Biochemist: What are we looking at? The target is a WbuC family cupin fold metalloprotein from Gammaproteobacteria, with this sequence: MIWINHAAPGTYVRPHRHPHTFELLLPLRGRFVVLNFDDRGTVTHRAILGETCTVLEMAAGTWHAVLSLDTGGIIFEVKHGGYQPVAADDYAHWAPAEGEPGTTELMAWYAQAQVGDSTFAV
The binder is a 69-residue minibinder, and it starts as: SRRRYEEDERALAALDAELEERHGGPVDARLVVFDDFDEDELTPEERARILENLGTNALRVVMARLASR

Structure prediction before any mutation:
């Protein structure tokens, strides 16, 4: 286990999946919106970690994104199988890459998105 | 400071060993820090509370889930 990299303020991480493992998320500080998506970018699950949800388990291959709601949030995350980098095909193609236009708007959308909402809507 | 990092690394290495023993294989466990907040600027009380929550509550849940797959 490692104290991992600080995210810069408003840091966007492209929605992604881990085909080889489940992922457990436990809030240690702060609150987070966690969204799951289907392959097309439609929200299939929404949880507010650190408020009413104290543990979230996502099955292997689940597309997901996390938005930190409070300053200085800390999540404990656990996967099986040791470290494996995310493959190019396991980043969501319907979402912008880091540094591309639209990332700020997508993160703002995460705060309000509900099950059934889609990121590909114009 | 470098001294706090060394103490944290030792505690985290012991945690990794316990997780891998309970799981029976490799585990990727991480503390993810968001925003520009520097965890080195946590008060000693705040840091102790986070580590206690990790050691007594979060780990118990994680180990139960790892055992069940």
């Amino acid at each position: 286990m490692i104290w991992i990299n600080h995210a810069a303020p408003g840091t966007y991480v492209r929605p992604h999946r881990h085909p080889h493992t489940f992922e457990l998320l436990l809030p240690l500080r702060g609150r987070f919106v966690v969204l799951n998506f289907d392959d097309r970018g439609t929200v299939t699950h929404r949880a507010i970690l650190g408020e009413t949800c104290t543990v979230l388990e996502m099955a292997a291959g689940t597309w997901h994104a996390v938005l930190s709601l409070d300053t200085g949030g800390i999540i404990f995350e656990v996967k099986h199988g040791g470290y494996q980098p995310v493959a190019a095909d396991d980043y969501a193609h319907w979402a912008p890459a880091e540094g591309e236009p639209g990332t700020t708007e997508l993160m703002a959308w995460y705060a309000q998105a509900q099950v059934g909402d889609s990121t590909f809507a114009v | 400071s470098r001294r706090r990092y060394e103490e944290d690394e030792r505690a985290l290495a012991a945690l990794d060993a316990e997780l891998e023993e309970r799981h029976g294989g490799p585990v990727d466990a991480r503390l993810v820090v968001f925003d520009d907040f520097d965890e080195d600027e946590l008060t000693p009380e705040e840091r102790a509370r986070i580590l206690e929550n990790l050691g007594t509550n979060a780990l118990r849940v994680v180990m139960a889930r790892l055992a069940s797959r």
How does it sit?

Structural biologist: One strand, residues 27 to 33, pairs backbone to backbone with the target's strand around I75, E77 and K79. Two helices lie alongside: the first places L12 on the target's M1 and I2, and the second places I50, L54 and V62 on its greasy L26, L28, I74 and F76. The loop after the strand tucks F34 between the target's F32, V66, S68 and I75. All of this, contacts and binding outcomes alike, is computed, and nothing has been measured.

Biochemist: The first design has three edits: D to F at position 16, A to H at position 29 and F to H at position 37. In helix 1, D16 bonds to the backbone of the target's M1. In the strand, A29 touches M1 and F76. In the loop, F37 packs on R29 and G72.

Structural biologist: It is predicted to bind more tightly, so it becomes the baseline. F16 now packs on the target's F76 and V78, H29 stays on F76, and H37 only grazes H6. A likely reason is that an aromatic ring suits that greasy patch better than a charged aspartate, though the edits came together.

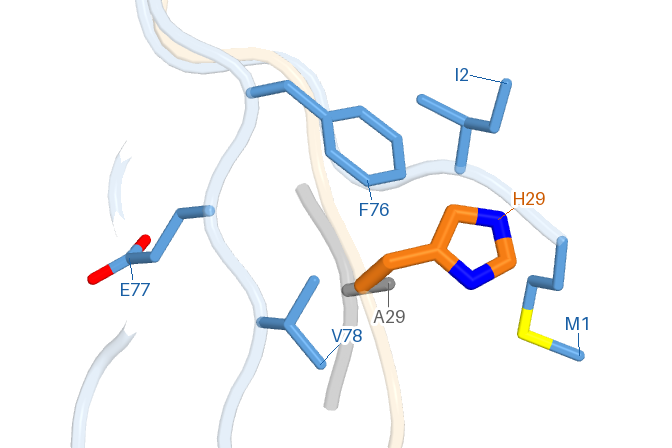
A to H at position 29, with the old side chain in gray, the new one in orange and the target's M1, I2, F76, E77 and V78 in blue. Dashes in these pictures mark polar contacts in a single prediction; the text goes by what most predictions agree on, which may be fewer bonds.

Biochemist: Next, G to A at position 25, F to L at position 34 and D to E at position 36, all in loops. G25 lies near the target's H80 and D36 near its A8. F34 packs on A7, F32, S68, G73 and I75, with a backbone bond to G73.

Structural biologist: This one is expected to be a weaker binder, and the baseline stays. L34 keeps the backbone bond but packs only on the target's F32. A25 reaches H80 and E36 reaches H6. The thinner packing at 34 may contribute, since leucine is smaller and has no ring.

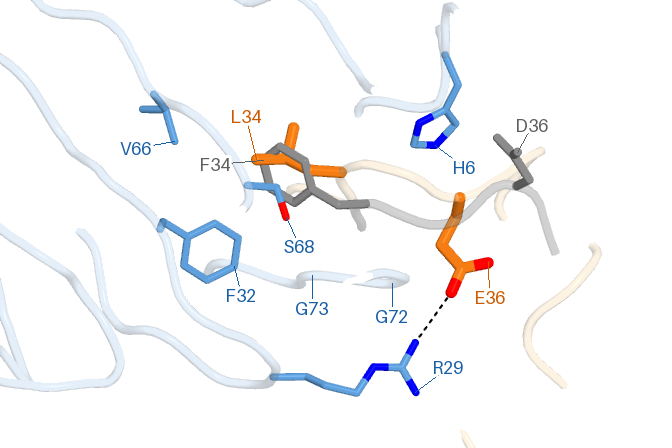
F to L at position 34 and D to E at position 36, near the target's H6, F32, V66, S68 and G73.

Biochemist: Now F to I at position 16, P to A at position 26 and H to I at position 29. F16 packs on the target's F76 and V78, and H29 on F76. P26, just before the strand, makes backbone bonds to H80 and G81.

Structural biologist: Predicted affinity is much lower, so the baseline holds. I16 has no lasting contact with the target, while A26 keeps both backbone bonds. I29 gains backbone bonds to M1 and W3. Elsewhere, the binder's R30 loses its salt bridge with the target's E77, and that lost charge pairing may be part of the cost.

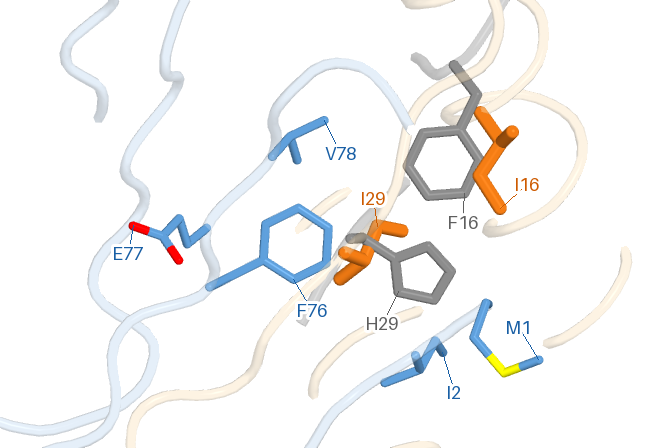
H to I at position 29 and F to I at position 16, near the target's M1, I2, F76, E77 and V78.

Biochemist: What about L to W at position 12, P to Y at position 26 and F to T at position 34? L12 touches the target's F76, P26 holds H80 and G81 through its backbone, and F34 fills the pocket around F32, S68 and I75.

Structural biologist: The set is computed to be strongly unfavorable, and the baseline is unchanged. W12 still touches F76, and Y26 keeps its backbone bonds. T34 bonds to the backbone of the target's G73 but leaves F32, S68 and I75. Threonine is probably too small and polar to fill that pocket.

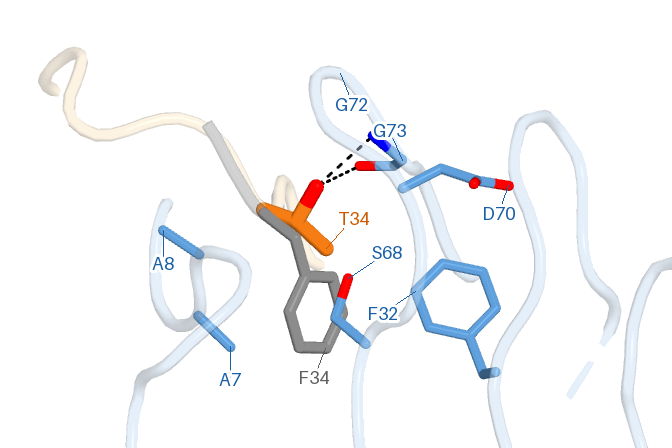
F to T at position 34, near the target's A7, A8, F32, S68 and G73.

Biochemist: The next design takes P to K at position 26, H to N at position 29 and L to I at position 54. P26 and H29 have the contacts already described, and L54, in helix 2, packs on the target's L28 and F76.

Structural biologist: It is predicted to bind more weakly, and the baseline stays. K26 and I54 keep the old contacts, and N29 adds a side-chain bond to the backbone of the target's M1. The binder's F16 does lose F76, but the contacts at the edited positions don't explain the result.

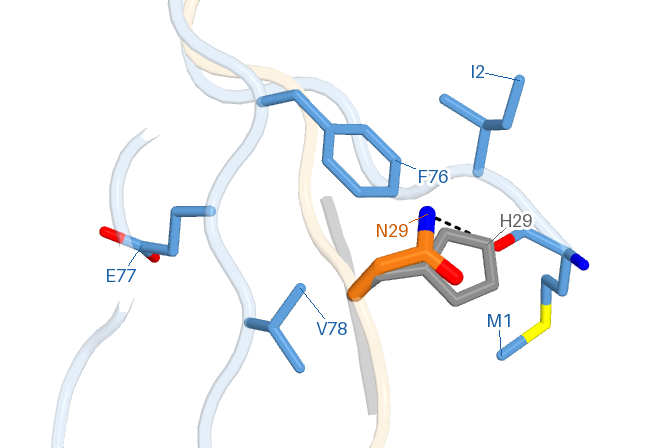
H to N at position 29, near the target's M1, I2, F76, E77 and V78.

Biochemist: Then V to I at position 27, D to E at position 28 and R to Y at position 65. V27 packs on the target's F22, V78 and K79. D28 pairs with K79 through its backbone. R65, in helix 2, forms a salt bridge with E57.

Structural biologist: Together they are expected to hurt, so the baseline remains. I27 keeps only F22. E28 holds its pairing and adds a side-chain bond to the backbone of the target's G82. Y65 hydrogen-bonds to E57 and packs on L24 and V55, but an uncharged tyrosine gives up the charge attraction, which may matter.

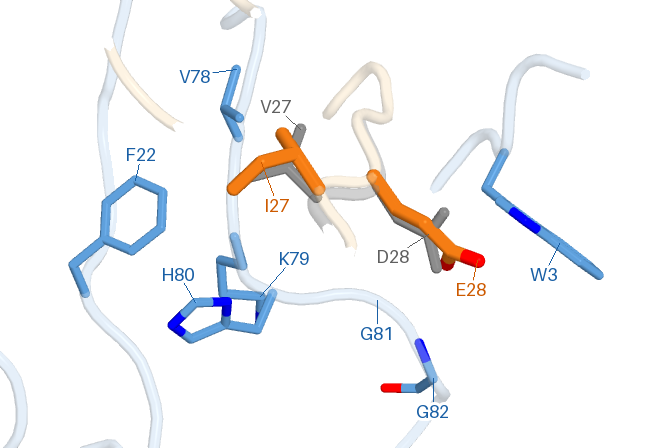
D to E at position 28 and V to I at position 27, near the target's F22, V78, K79, H80 and G82.

Biochemist: Here are F to I at position 16, F to L at position 34 and E to S at position 39. F16 sits on the target's F76 and V78, F34 in its pocket, and E39, in a loop, against I4.

Structural biologist: Predicted affinity is about the same, and the baseline is kept. I16 holds V78, L34 packs on the target's F32, V66, S68 and I75, and S39 touches nothing steadily. Isoleucine and leucine are still greasy, which may be why they are tolerated here.

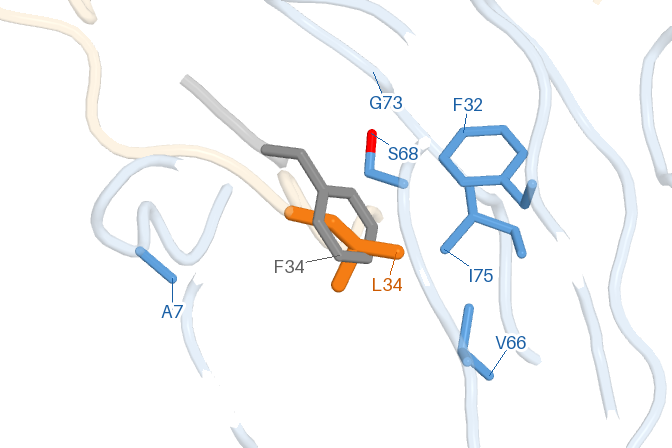
F to L at position 34, near the target's A7, F32, V66, S68, G73 and I75.

Biochemist: Next come R to D at position 22, D to I at position 35 and L to W at position 54. R22, in helix 1, forms a salt bridge with the target's E57. D35, in the loop, makes backbone bonds to H6 and A7 and packs on G72. L54 covers L28 and F76.

Structural biologist: This design is computed to be unfavorable, and the baseline stands. D22 has no steady contact, I35 shifts to the target's I4 and N5, and W54 keeps its old partners. Swapping a positive charge for a negative one near E57 plausibly costs binding.

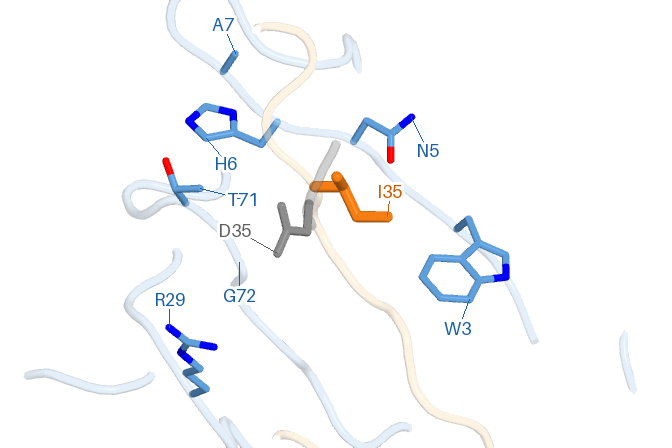
D to I at position 35, near the target's N5, H6, A7, T71 and G72.

Biochemist: And H to K at position 23, P to I at position 26 and D to N at position 35? H23, at the end of helix 1, packs on the target's F22, bonds to E57 and makes a backbone bond to H80. P26 and D35 are as before.

Structural biologist: It is expected to be a far weaker binder, so nothing carries forward. The model finds no dependable placement for it, so there are no new contacts to explain the drop.

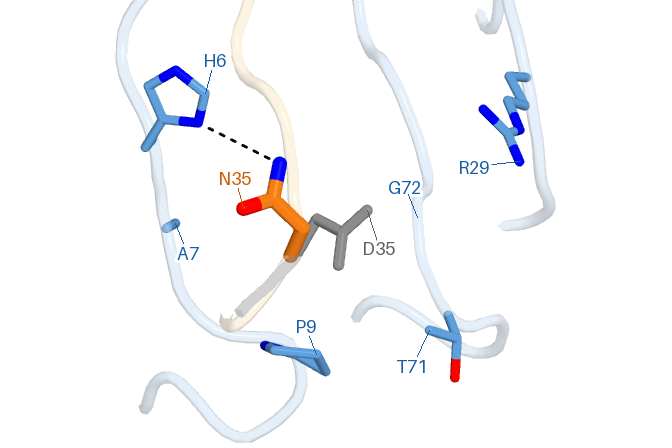
D to N at position 35, near the target's H6, A7, P9, T71 and G72.

Biochemist: Position 23 changes again, H to Y, with D to H at position 36 and H to F at position 37. H36 and F37 would replace residues that only graze the target's A8 and H6.

Structural biologist: Predicted affinity is higher, and this is the new baseline. Y23 keeps the contacts with the target's F22, E57 and H80 and also packs against E57. H36 packs on A8, and F37 on I74. Tyrosine's larger ring, which can still hydrogen-bond, may help, but the three edits aren't separated.

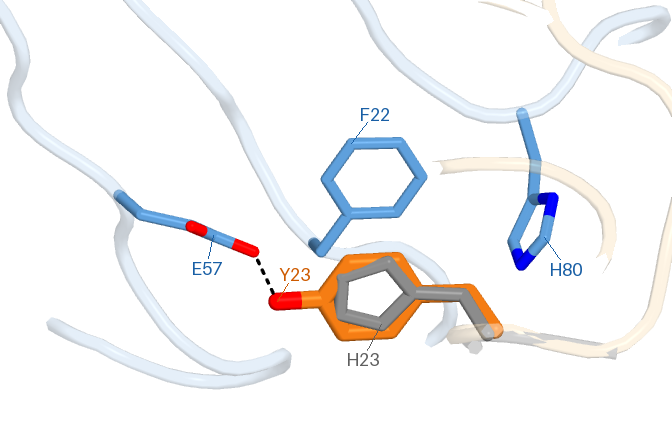
H to Y at position 23, near the target's F22, E57 and H80.

Biochemist: On that baseline, try Y to L at position 23, V to Y at position 27 and E to I at position 39. Y23 has the contacts just described, V27 packs on the target's F22, V78 and K79, and E39 on I4.

Structural biologist: The trio is predicted to bind much more weakly, and the baseline stays. L23 and I39 have no steady contacts, and Y27 only skims the target's K79 and G81. Leucine cannot hydrogen-bond to E57 through its side chain, a likely part of the loss.

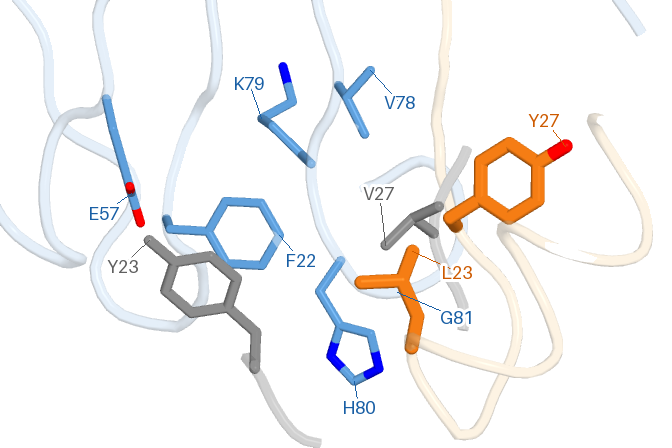
V to Y at position 27 and Y to L at position 23, near the target's F22, E57, V78, K79 and H80.

Biochemist: Now L to A at position 19, Y to H at position 23 and D to T at position 35. L19, in helix 1, packs on the target's F22 and V78. D35 now also bonds to the backbone of G72 through its side chain.

Structural biologist: These edits are expected to hurt badly, and the baseline holds. No trustworthy pose emerges, so the contacts can't say why. Alanine's small side chain would offer less greasy surface at 19, which is one possibility.

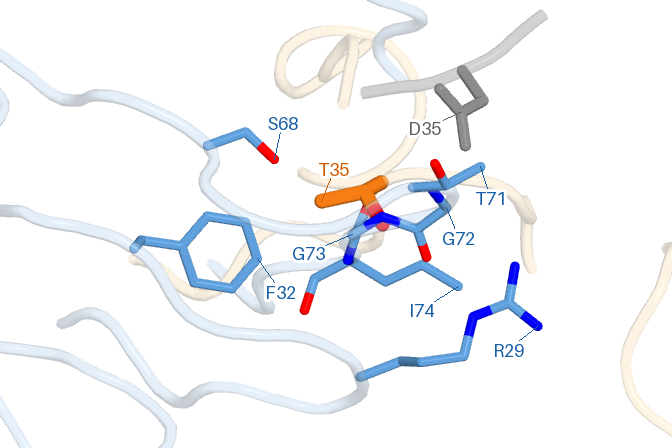
D to T at position 35, laid onto the earlier design's pose, near the target's R29, T71, G72 and G73.

Biochemist: What of L to M at position 15, D to N at position 28 and D to L at position 35? L15, in helix 1, packs on the target's L24, and D28 pairs with K79 through its backbone.

Structural biologist: Predicted affinity is far lower, and the baseline is unchanged. The binder's position is again unresolved. Both aspartates lose their charge, but which edit matters is unknown.

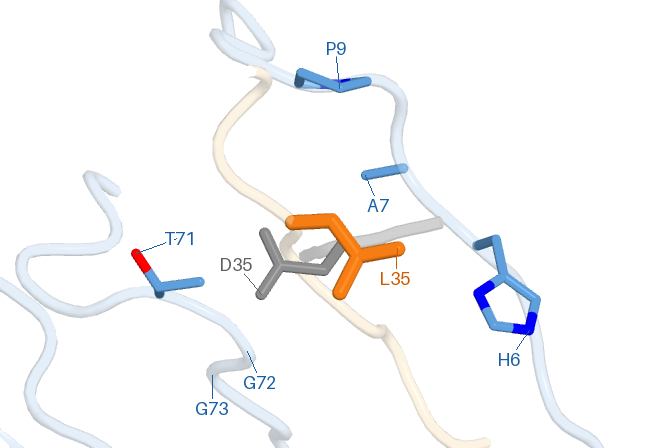
D to L at position 35, near the target's H6, A7, T71, G72 and G73.

Biochemist: This one restores three starting residues: F to D at position 16, Y to H at position 23 and H to A at position 29. F16 covers the target's F76 and V78, Y23 touches F22, E57 and H80, and H29 packs on M1, I2 and F76.

Structural biologist: It is computed to be highly unfavorable, so the baseline stays. D16 bonds to the backbone of the target's M1 and I2, H23 keeps only H80, and A29 pairs with M1 and W3. Charged aspartate probably replaces greasy contact poorly at 16.

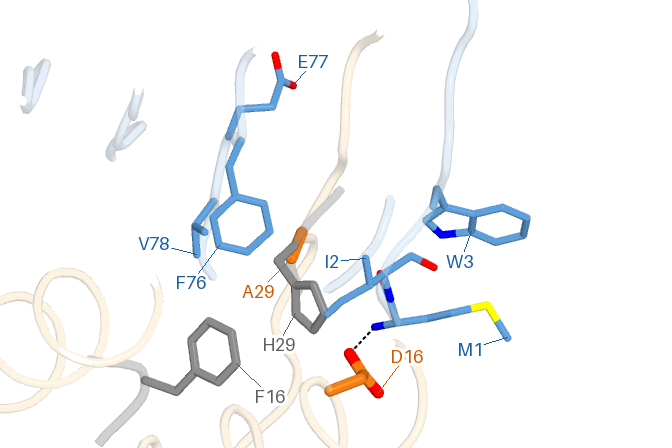
H to A at position 29 and F to D at position 16, near the target's M1, I2, W3, F76 and V78.

Biochemist: Next, P to R at position 26, V to P at position 32 and L to F at position 54. V32, mid-strand, pairs with the target's I75 through its backbone and packs on E77.

Structural biologist: A much weaker binder is expected, and the baseline remains. The pose is too uncertain to read contacts from. Proline usually disrupts strand pairing, so position 32 is a reasonable suspect.

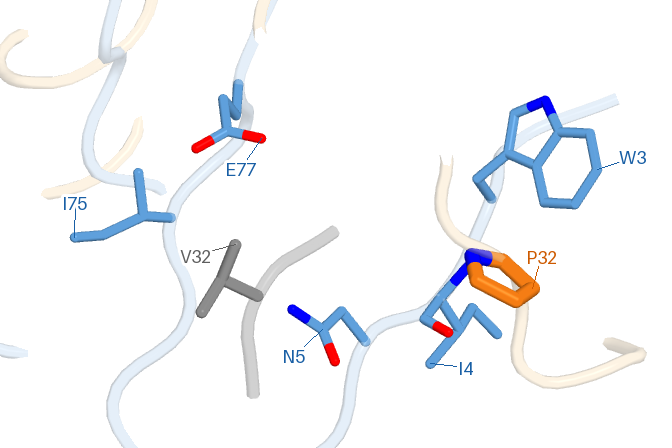
V to P at position 32, laid onto the earlier design's pose, near the target's W3, N5, I75 and E77.

Biochemist: Then F to P at position 16, R to M at position 30 and N to Q at position 53. R30, in the strand, forms a salt bridge with the target's E77. N53, in helix 2, bonds to the backbone of L28 through its side chain.

Structural biologist: Predicted binding weakens greatly, and the baseline is retained. There is no reliable interface to inspect. Methionine cannot replace the charge pairing with E77, and proline suits the middle of a helix poorly; either could contribute.

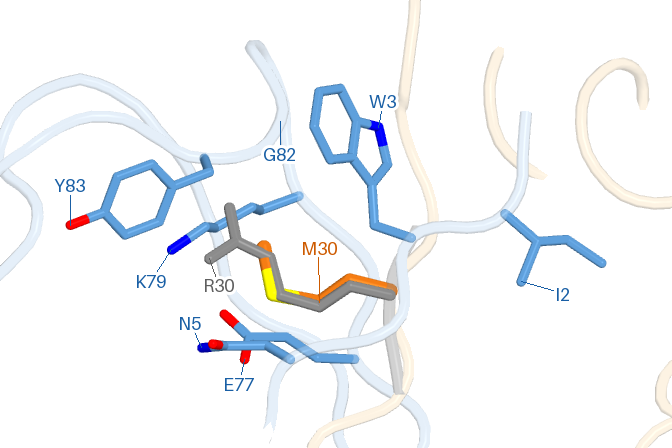
R to M at position 30, near the target's W3, N5, E77, K79 and Y83.

Biochemist: Consider L to Y at position 12, G to H at position 25 and L to S at position 31. L12 touches the target's F76, G25 grazes H80, and L31, in the strand, packs on I2, I74 and F76.

Structural biologist: The design is predicted to bind far more weakly, leaving the baseline in place. Its docking is unsettled too. Small, polar serine is a poor match for the greasy residues around 31, which may be part of it.

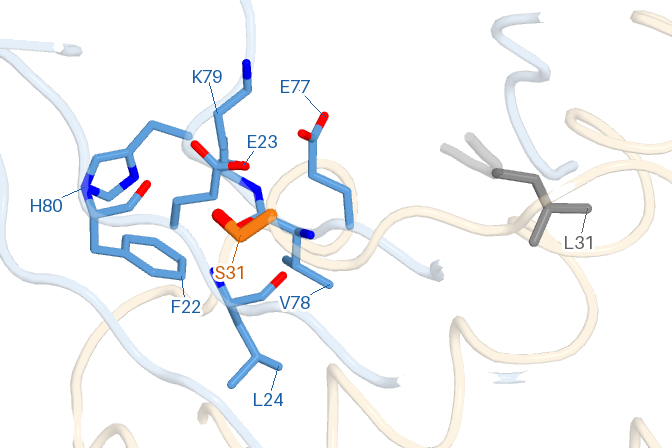
L to S at position 31, laid onto the earlier design's pose, near the target's L24, E77, V78 and K79.

Biochemist: Now V to M at position 27, H to D at position 36 and M to E at position 63. V27 packs on the target's F22, V78 and K79, H36 packs on A8, and M63, in helix 2, touches nothing steadily.

Structural biologist: This is expected to be a stronger binder and becomes the baseline. M27 packs on the target's F22, V78 and H80, D36 only brushes A8, and E63 makes no contact. The binder's D28 gains a side-chain bond to the backbone of G81, while P26 loses its backbone bonds. Methionine's longer greasy side chain may help, but the edits aren't isolated.

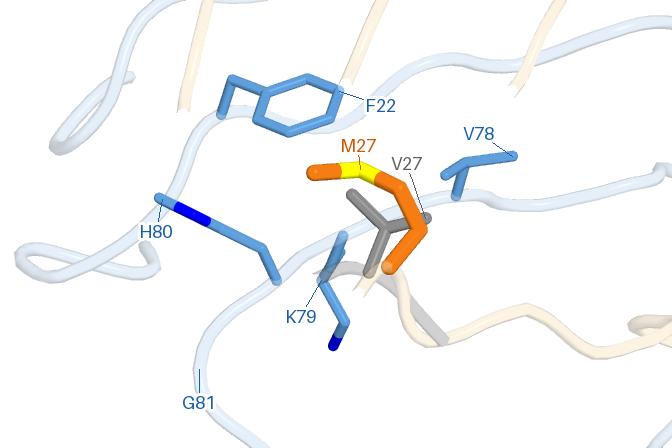
V to M at position 27, near the target's F22, V78, K79, H80 and G81.

Biochemist: And L to I at position 15, P to W at position 26 and F to L at position 34? L15 packs on the target's L24, P26 now only grazes H80 and G81, and F34 fills its pocket.

Structural biologist: Predicted affinity is much lower, and the baseline stands. With no confident placement, the contacts give no reason.

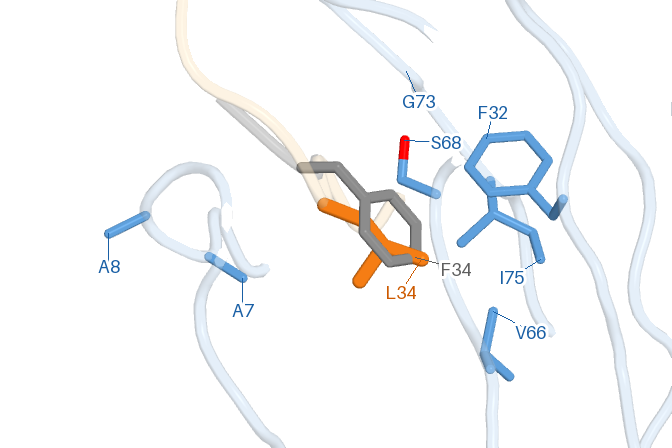
F to L at position 34, near the target's F32, V66, S68, G73 and I75.

Biochemist: So which design is best overall?

Structural biologist: The one carrying M27, D36 and E63, predicted to bind far more tightly than the start. Positions 36 and 37 are back to their original residues, so it differs at 16, 23, 27, 29 and 63: SRRRYEEDERALAALFAELEERYGGPMDHRLVVFDDFDEDELTPEERARILENLGTNALRVVEARLASR

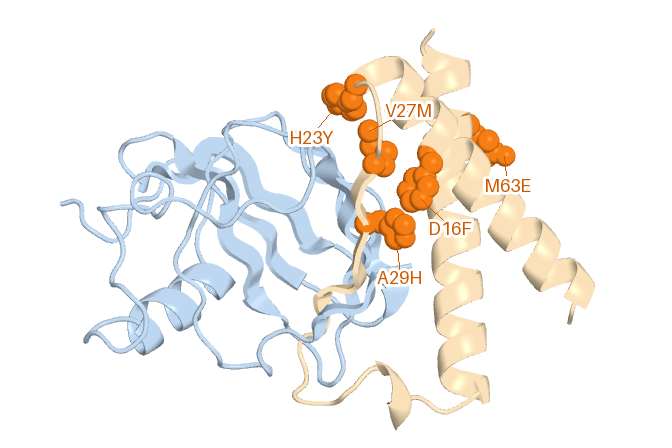
The whole final complex, with the target in pale blue, the binder in pale orange and the side chains that differ from the start as orange spheres.

Biochemist: What does this target want from a binder?

Structural biologist: The predictions favor greasy side chains on helix 1 at 12, 15, 16 and 19, facing the target's F22, L24, F76 and V78. At 16, phenylalanine looks good and isoleucine was tolerated once, while designs with aspartate or proline there fared far worse. Near the target's E57, they favor positive charge at 22 and 65 and tyrosine at 23. Along the strand, keep the backbone pairing, the greasy residues at 27 and 31, and R30 opposite E77; avoid proline at 32. At 34, a large greasy residue suits the pocket: phenylalanine is the safer choice, leucine gave mixed results, and threonine came with a large loss. Helix 2 is best left with I50, N53 and L54 on the target's L28. Every design that changed P26 or D35 did worse, so leave those alone too, though other edits always came along and the blame is unproven.